# Minibinder design against a Chitinophaga DUF4265 protein

The target is a DUF4265 domain-containing protein from Chitinophaga.

Target sequence: MTNRPVNIVFRFQSSVLGEETIETLAAEAISGMEGRYKITSIPLYMPGVACGDVVRAEHDAEENNFYCREIIEPSGHSTVQVMLMHTTKNEETISGVFREMGCGMASAGIGYFVLDVPADLDYAPVKLKLEQLSRNGVLDYAEALLSDNHRPRYFVL

Starting minibinder sequence: MDIIEKIFKKLSLEEMWEVLLDFAMFIDEKKKNGDDDDIDELIKIFFYALRVFMKIKRKRRRR

Here is the predicted structure of the unmutated complex.
Amino acid sequence: MTNRPVNIVFRFQSSVLGEETIETLAAEAISGMEGRYKITSIPLYMPGVACGDVVRAEHDAEENNFYCREIIEPSGHSTVQVMLMHTTKNEETISGVFREMGCGMASAGIGYFVLDVPADLDYAPVKLKLEQLSRNGVLDYAEALLSDNHRPRYFVL
Amino acid sequence: MDIIEKIFKKLSLEEMWEVLLDFAMFIDEKKKNGDDDDIDELIKIFFYALRVFMKIKRKRRRR
């Protein structure tokens, strides 16, 4: 069976304006699991979802859209939001560093991009590089969604 | 005179980030709709706001 690509609409509240907004994410239907989809794109704005997550979605025939109803299974990927100081000319160079480390990336083209940290990737080197670039005034970042395996261990015995 | 700095000083770092994120989303949506009016000026304001954020963050981390 082939996985067929679909687009799924996610609704969320803008945190500052308090207005409902949307982001549409690419997904693939999961064979043998009706109504369940694996997210294949990197969320730029939608909180609480990561690339690779399994969601439940329903088709609305009137709007001819799929709408997310529930996040079923987290992928273990983490989502890191990055705002690059100044020009987009540096974006390819900076994102290339993270891609060589094994991160995925999606860009809005204005110096804002998002890193997708795969579940099996060691996040510590990625974070160290982000901190270095932040201290040097090149960028700043936010850990929008850290999976458990990307969180530091706080209480070591 | 600097209204962005006055507003940001009243906010947490997380709230400032969320303002910047909403601003980026606004610019992104404007570009996607082909609404190019003032886009260059909006981008300049965004980078200025980001510079203010980073300045405030550095000052708060020294304390």

All structures and binding outcomes here are computed predictions, not measurements.

Round 1. Carrying W17H and D22N, the binder is predicted to attach far less firmly than the starting sequence, which remains the parent. Binder Trp17 lies against target Gln81, Met83 and Asp140 to Ala142; the smaller histidine keeps only a hydrogen bond to Gln81 and contact with Ala142. Binder Asn22 still bonds to target Ser14 but loses the aspartate's bond to the Val16 backbone. The lost ring surface probably matters, though either edit could contribute.

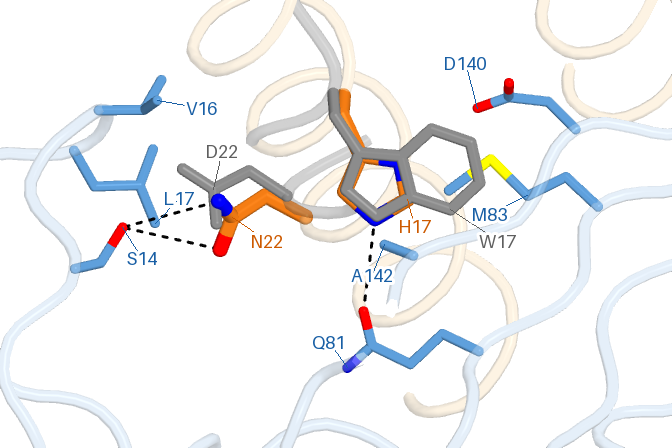
W17H and D22N near target Ser14, Val16, Gln81 and Ala142, with old side chains gray, new ones orange and target residues blue. Only one of the repeated predictions is pictured each time, with dashes for its possible hydrogen bonds; the text follows the consensus of the predictions, so the two can differ.

Round 2. Set against the parent sequence, the F47Y and M54Y variant is predicted to bind tighter. Both tyrosines preserve the earlier packing around target Met85 and add backbone hydrogen bonds, binder Tyr47 to target Ile110 and binder Tyr54 to target Ser134. Adding polar anchors without giving up packing plausibly explains the gain. Both edits are carried forward.

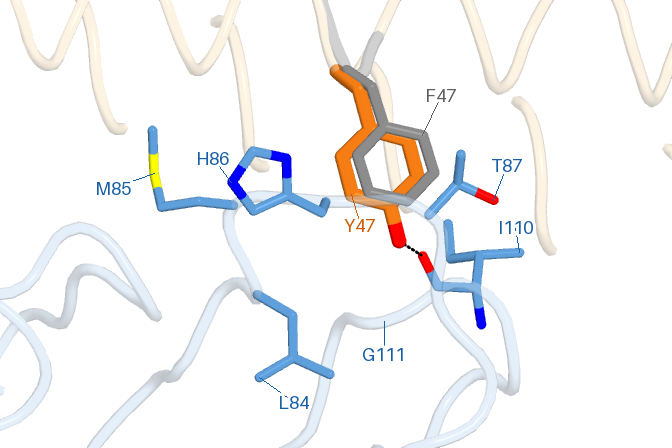
F47Y beside target Met85, His86, Thr87 and Ile110.

Round 3. In the prediction, L50M, Y54F and K57Q appear to compromise binding. Binder Leu50 rests on target Met83 and Met85, whereas methionine only grazes the surface. Binder Phe54 has no hydroxyl to bond to target Ser134, and Gln57 trades a salt bridge with target Asp140 for a hydrogen bond. Binder Tyr47 also loses its backbone bond. The parent sequence stays.

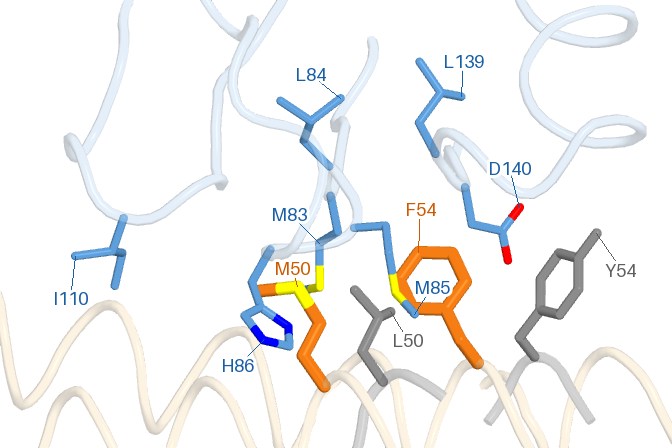
Y54F and L50M among target Met83, Met85, Leu139 and Asp140.

Round 4. After M25A, I27A and K31F, the binder is expected to show a large loss in affinity relative to the parent sequence. In the parent, Met25 covers target Thr21 and Tyr45, while Ile27 and Lys31 meet target Ile110. The variant cannot be placed reliably, so its contacts are unknown, but two alanines may leave too little nonpolar surface here. The edits are dropped.

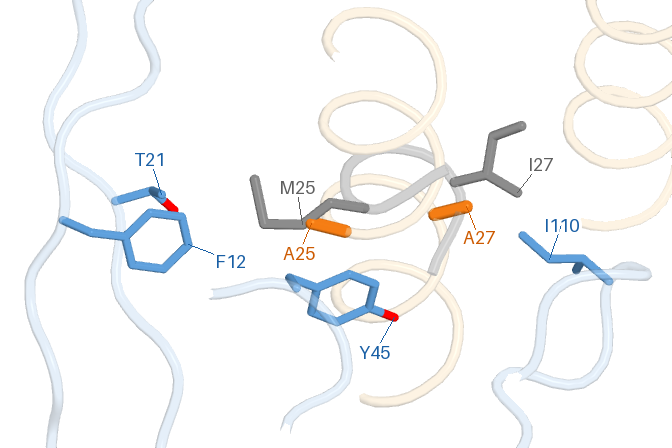
M25A and I27A near target Thr21, Tyr45 and Ile110.

Round 5. For D22Q, I27M and L50Y, the computed result is a loss in binding relative to the parent sequence. Binder Tyr50 gains hydrogen bonds to the backbone of target Met83 and Asp140. However, binder Gln22 loses the bond to target Ser14, Met27 hardly reaches target Ile110, and Tyr54 releases target Ser134. The new bonds seem not to repay these losses, and the parent is kept.

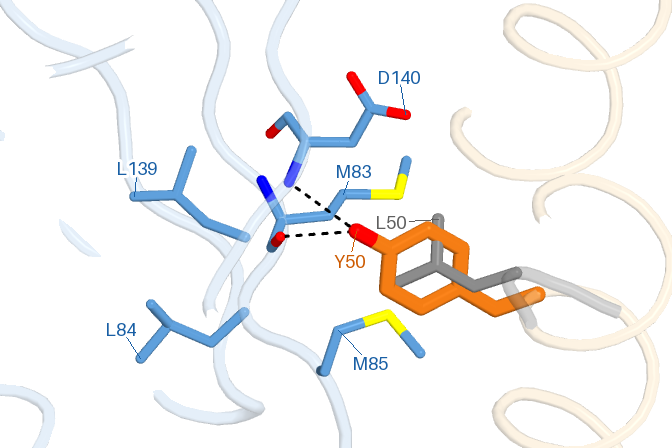
L50Y beside target Met83, Leu84, Met85 and Asp140.

Round 6. With I43A and L50W, the binder is predicted to hold the target far less firmly. Binder Ala43 gives up the isoleucine's contact with target Ile110. Binder Trp50 touches more than leucine does, adding target Leu84 and Asp140, so broader contact is no guarantee of a better fit. The lost packing or the ring's bulk could be responsible, and neither edit is retained.

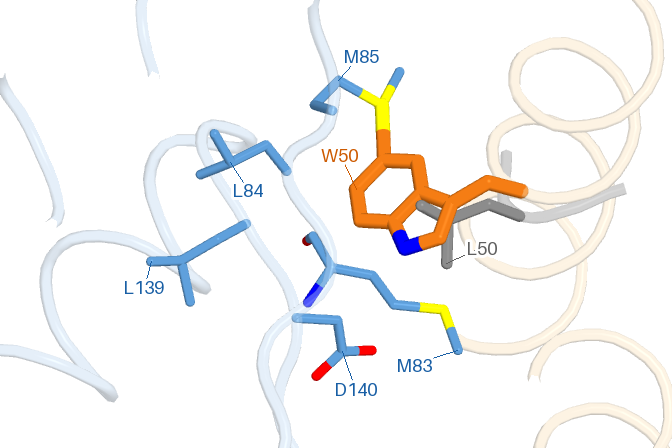
L50W with target Met83, Leu84, Met85 and Asp140.

Round 7. Compared with the parent sequence, the K31Y, Y47F and R51L variant is modelled as binding far more weakly. No dependable bound arrangement emerges. Phenylalanine lacks the hydroxyl with which binder Tyr47 can reach the target Ile110 backbone, and leucine cannot reproduce the hydrogen bond from binder Arg51 to target His86. Removing these polar groups is one possible cause. The parent stands.

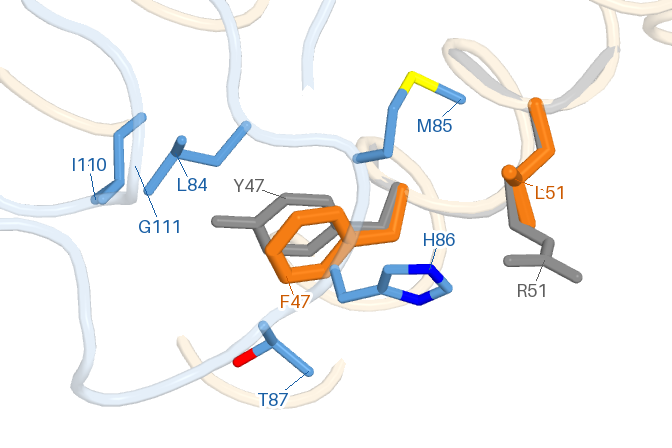
Y47F and R51L, laid onto the parent's pose, near target Met85, His86 and Ile110.

Round 8. As computed, M25L and R58M appear to compromise binding severely. Binder Leu25 keeps target Tyr45 but misses Thr21, which the longer, unbranched methionine reaches. Binder Arg58 only brushes target Arg135, and Met58 finds no lasting partner. These small contact changes do not readily explain so large a drop. Both edits are discarded.

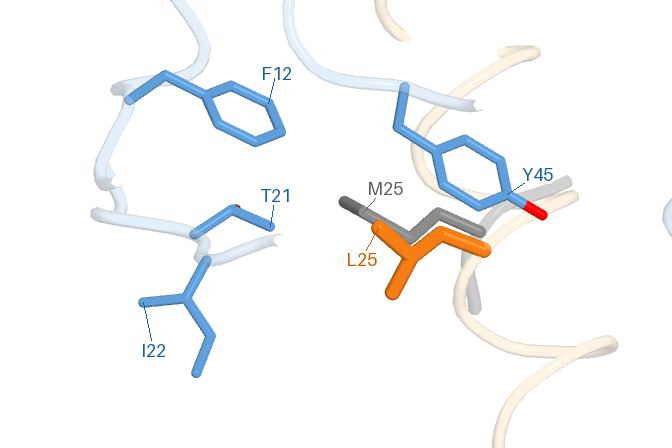
M25L beside target Thr21 and Tyr45.

Round 9. After V19I, L21A and Y47W, predicted affinity falls far below that of the parent sequence, which is kept. Binder Ile19 still meets target Val16. Binder Leu21 nestles among target Tyr45, Gln81, Met83 and Tyr112, a patch that alanine scarcely reaches. Binder Trp47 keeps a bond to the target Ile110 backbone but loses the packing along Met85 to Thr87. Poorer packing at both sites is the likely cost.

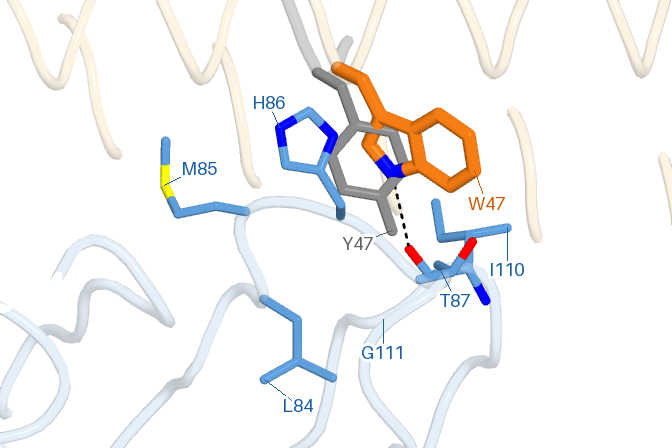
Y47W near target Met85, His86, Thr87 and Ile110.

Round 10. For A24I, D28E and F46Y, the predicted result is a gain in binding over the parent sequence. Binder Ala24 touches only target Tyr112, while isoleucine also reaches Tyr45, Met83 and Ile110. Binder Tyr46 keeps target Met83 and adds Ile110, whereas binder Glu28 loses the aspartate's hydrogen bond to target Tyr45. Fuller coverage of this hydrophobic patch probably outweighs that loss. All three edits enter the parent sequence.

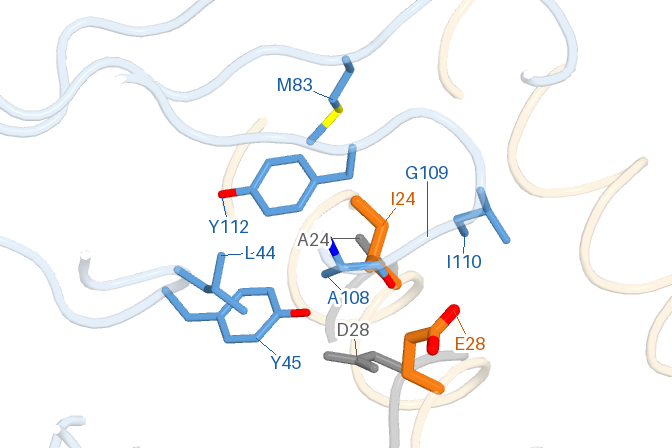
A24I and D28E among target Tyr45, Met83, Ala108, Ile110 and Tyr112.

Round 11. Carrying L20R, L21W and L50K, the binder is expected to attach far less firmly. All three leucines contact target Met83 in the parent, and the variant has no trustworthy placement. Two positive charges and a bulky ring would plausibly fit poorly around this nonpolar side chain. The parent sequence is unchanged.

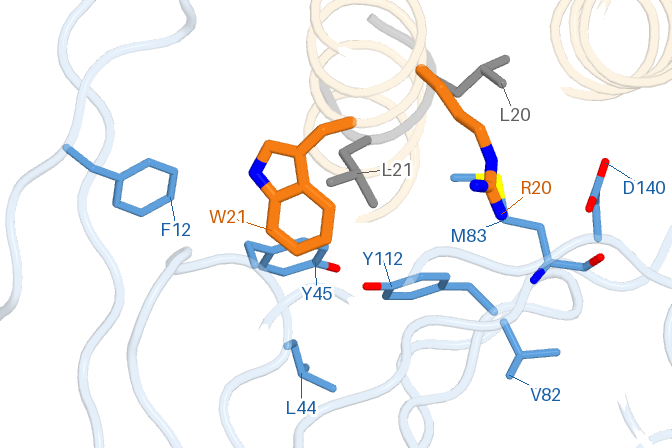
L21W and L20R, overlaid on the parent's pose, near target Tyr45, Met83 and Tyr112.

Round 12. Against the parent sequence, the M16Q and L50F variant is predicted to bind far more weakly, and its position on the target is uncertain. Binder Met16 has no stable target contact, so suspicion falls on the rigid ring replacing Leu50 against target Met83 and Met85. An effect of Gln16 on the binder's own fold cannot be excluded. Neither edit is kept.

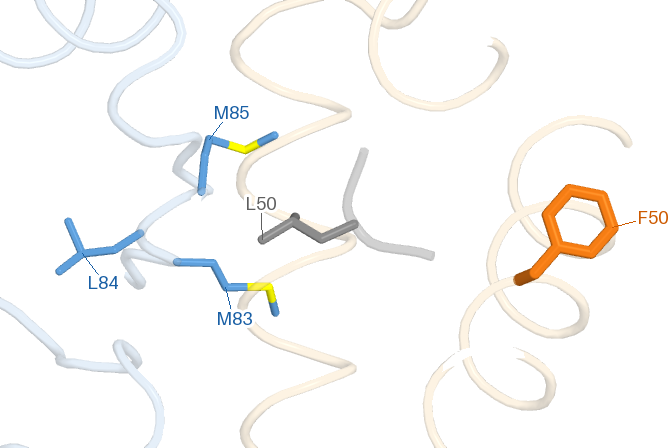
L50F, placed in the parent's pose, beside target Met83, Leu84 and Met85.

Round 13. In the model, L20I and F53W appear to weaken binding. Binder Ile20 still touches target Met83, and binder Trp53 still touches target Asp140. The losses lie elsewhere: binder Tyr46 leaves target Met83, Arg51 leaves target Met85, and Tyr54 loses a bond to the target Arg135 backbone. The altered shapes may shift how the helices sit. The parent sequence stays.

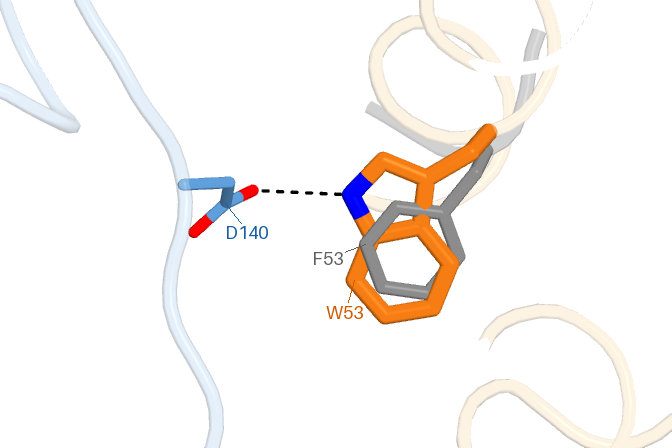
F53W next to target Asp140.

Round 14. After I24E and Y47N, the binder is expected to lose much of its affinity, and no reliable complex is obtained. Glutamate would put a charge where binder Ile24 meets target Tyr45, Met83, Ile110 and Tyr112. Asparagine is probably too short both to cover target Met85 to Thr87 and to bond to Ile110, as binder Tyr47 does. The edits are dropped.

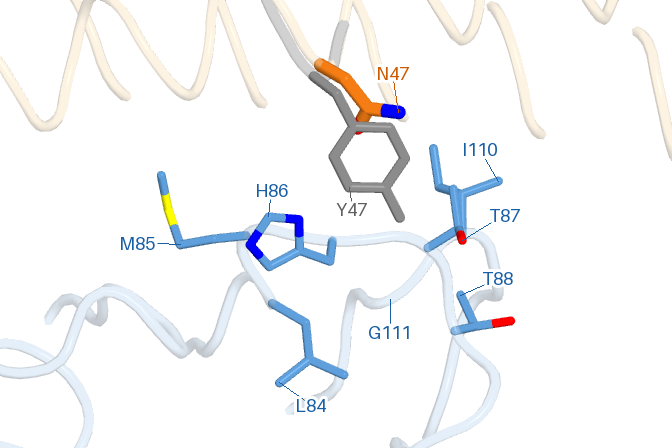
Y47N, superimposed on the parent's pose, near target Met85, His86, Thr87 and Ile110.

Round 15. For E28R, L50T and R58E, modelled binding shows a loss relative to the parent sequence. Binder Arg28 restores a hydrogen bond to target Tyr45, but the small, polar Thr50 only skims target Met83 and Met85. Binder Glu58 makes no steady contact, and Tyr54 loses its bond to target Ser134. Thinner packing at position 50 is a plausible cause, and the parent is retained.

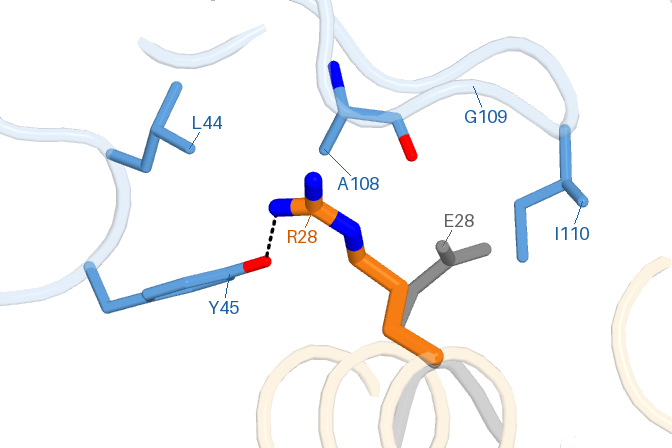
E28R near target Tyr45, Ala108 and Ile110.

Round 16. With D22E, E28D and I39L, the binder is predicted to attach about as firmly as the parent sequence. Binder Glu22 keeps target Leu17 but loses the Ser14 hydrogen bond, while binder Asp28 regains one to target Tyr45. Binder position 39 has no consistent contact with either side chain. The changes may cancel or may each matter little, and none is carried forward.

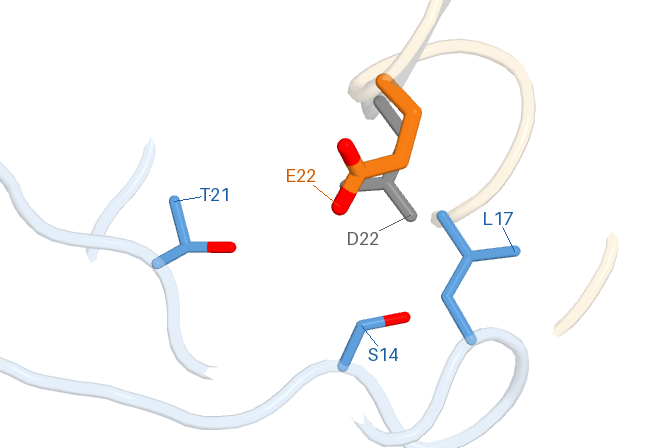
D22E beside target Ser14, Leu17 and Thr21.

The best design overall comes from round 10. It carries A24I, D28E, F46Y, F47Y and M54Y, has a confidently modelled interface, and is predicted to bind better than the starting sequence.

Final sequence: MDIIEKIFKKLSLEEMWEVLLDFIMFIEEKKKNGDDDDIDELIKIYYYALRVFYKIKRKRRRR

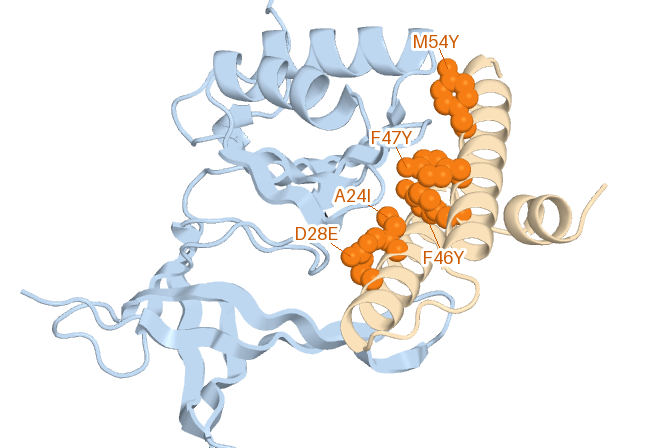
The whole final complex, with the target pale blue, the binder pale orange and side chains that differ from the start as orange spheres.

The predictions favor close hydrophobic coverage of target Met83, Met85, Ile110, Tyr112 and Tyr45. The binder's second helix supplies a broad ring at Trp17 and aliphatic side chains at Leu20, Leu21, Ile24, Met25 and Ile27, while its third helix adds Ile43, Tyr46 and Leu50. Leucine looks best suited to position 50, since every variant replacing it fares worse, whether the newcomer is aromatic, flexible, polar or charged. Because edits always come in groups, such single-position preferences remain inferences.

Around that core, the predictions favor tyrosines at binder positions 47 and 54, which both pack and hydrogen bond to the target backbone, and Lys57 opposite target Asp140. Binder positions 22 and 28 seem to tolerate either acidic side chain, at least when swapped together. The changes to avoid are charges in the hydrophobic patch, trimming its packing residues to alanine, shrinking Trp17, removing the hydroxyls of Tyr47 and Tyr54, and adding bulk where a leucine already fits.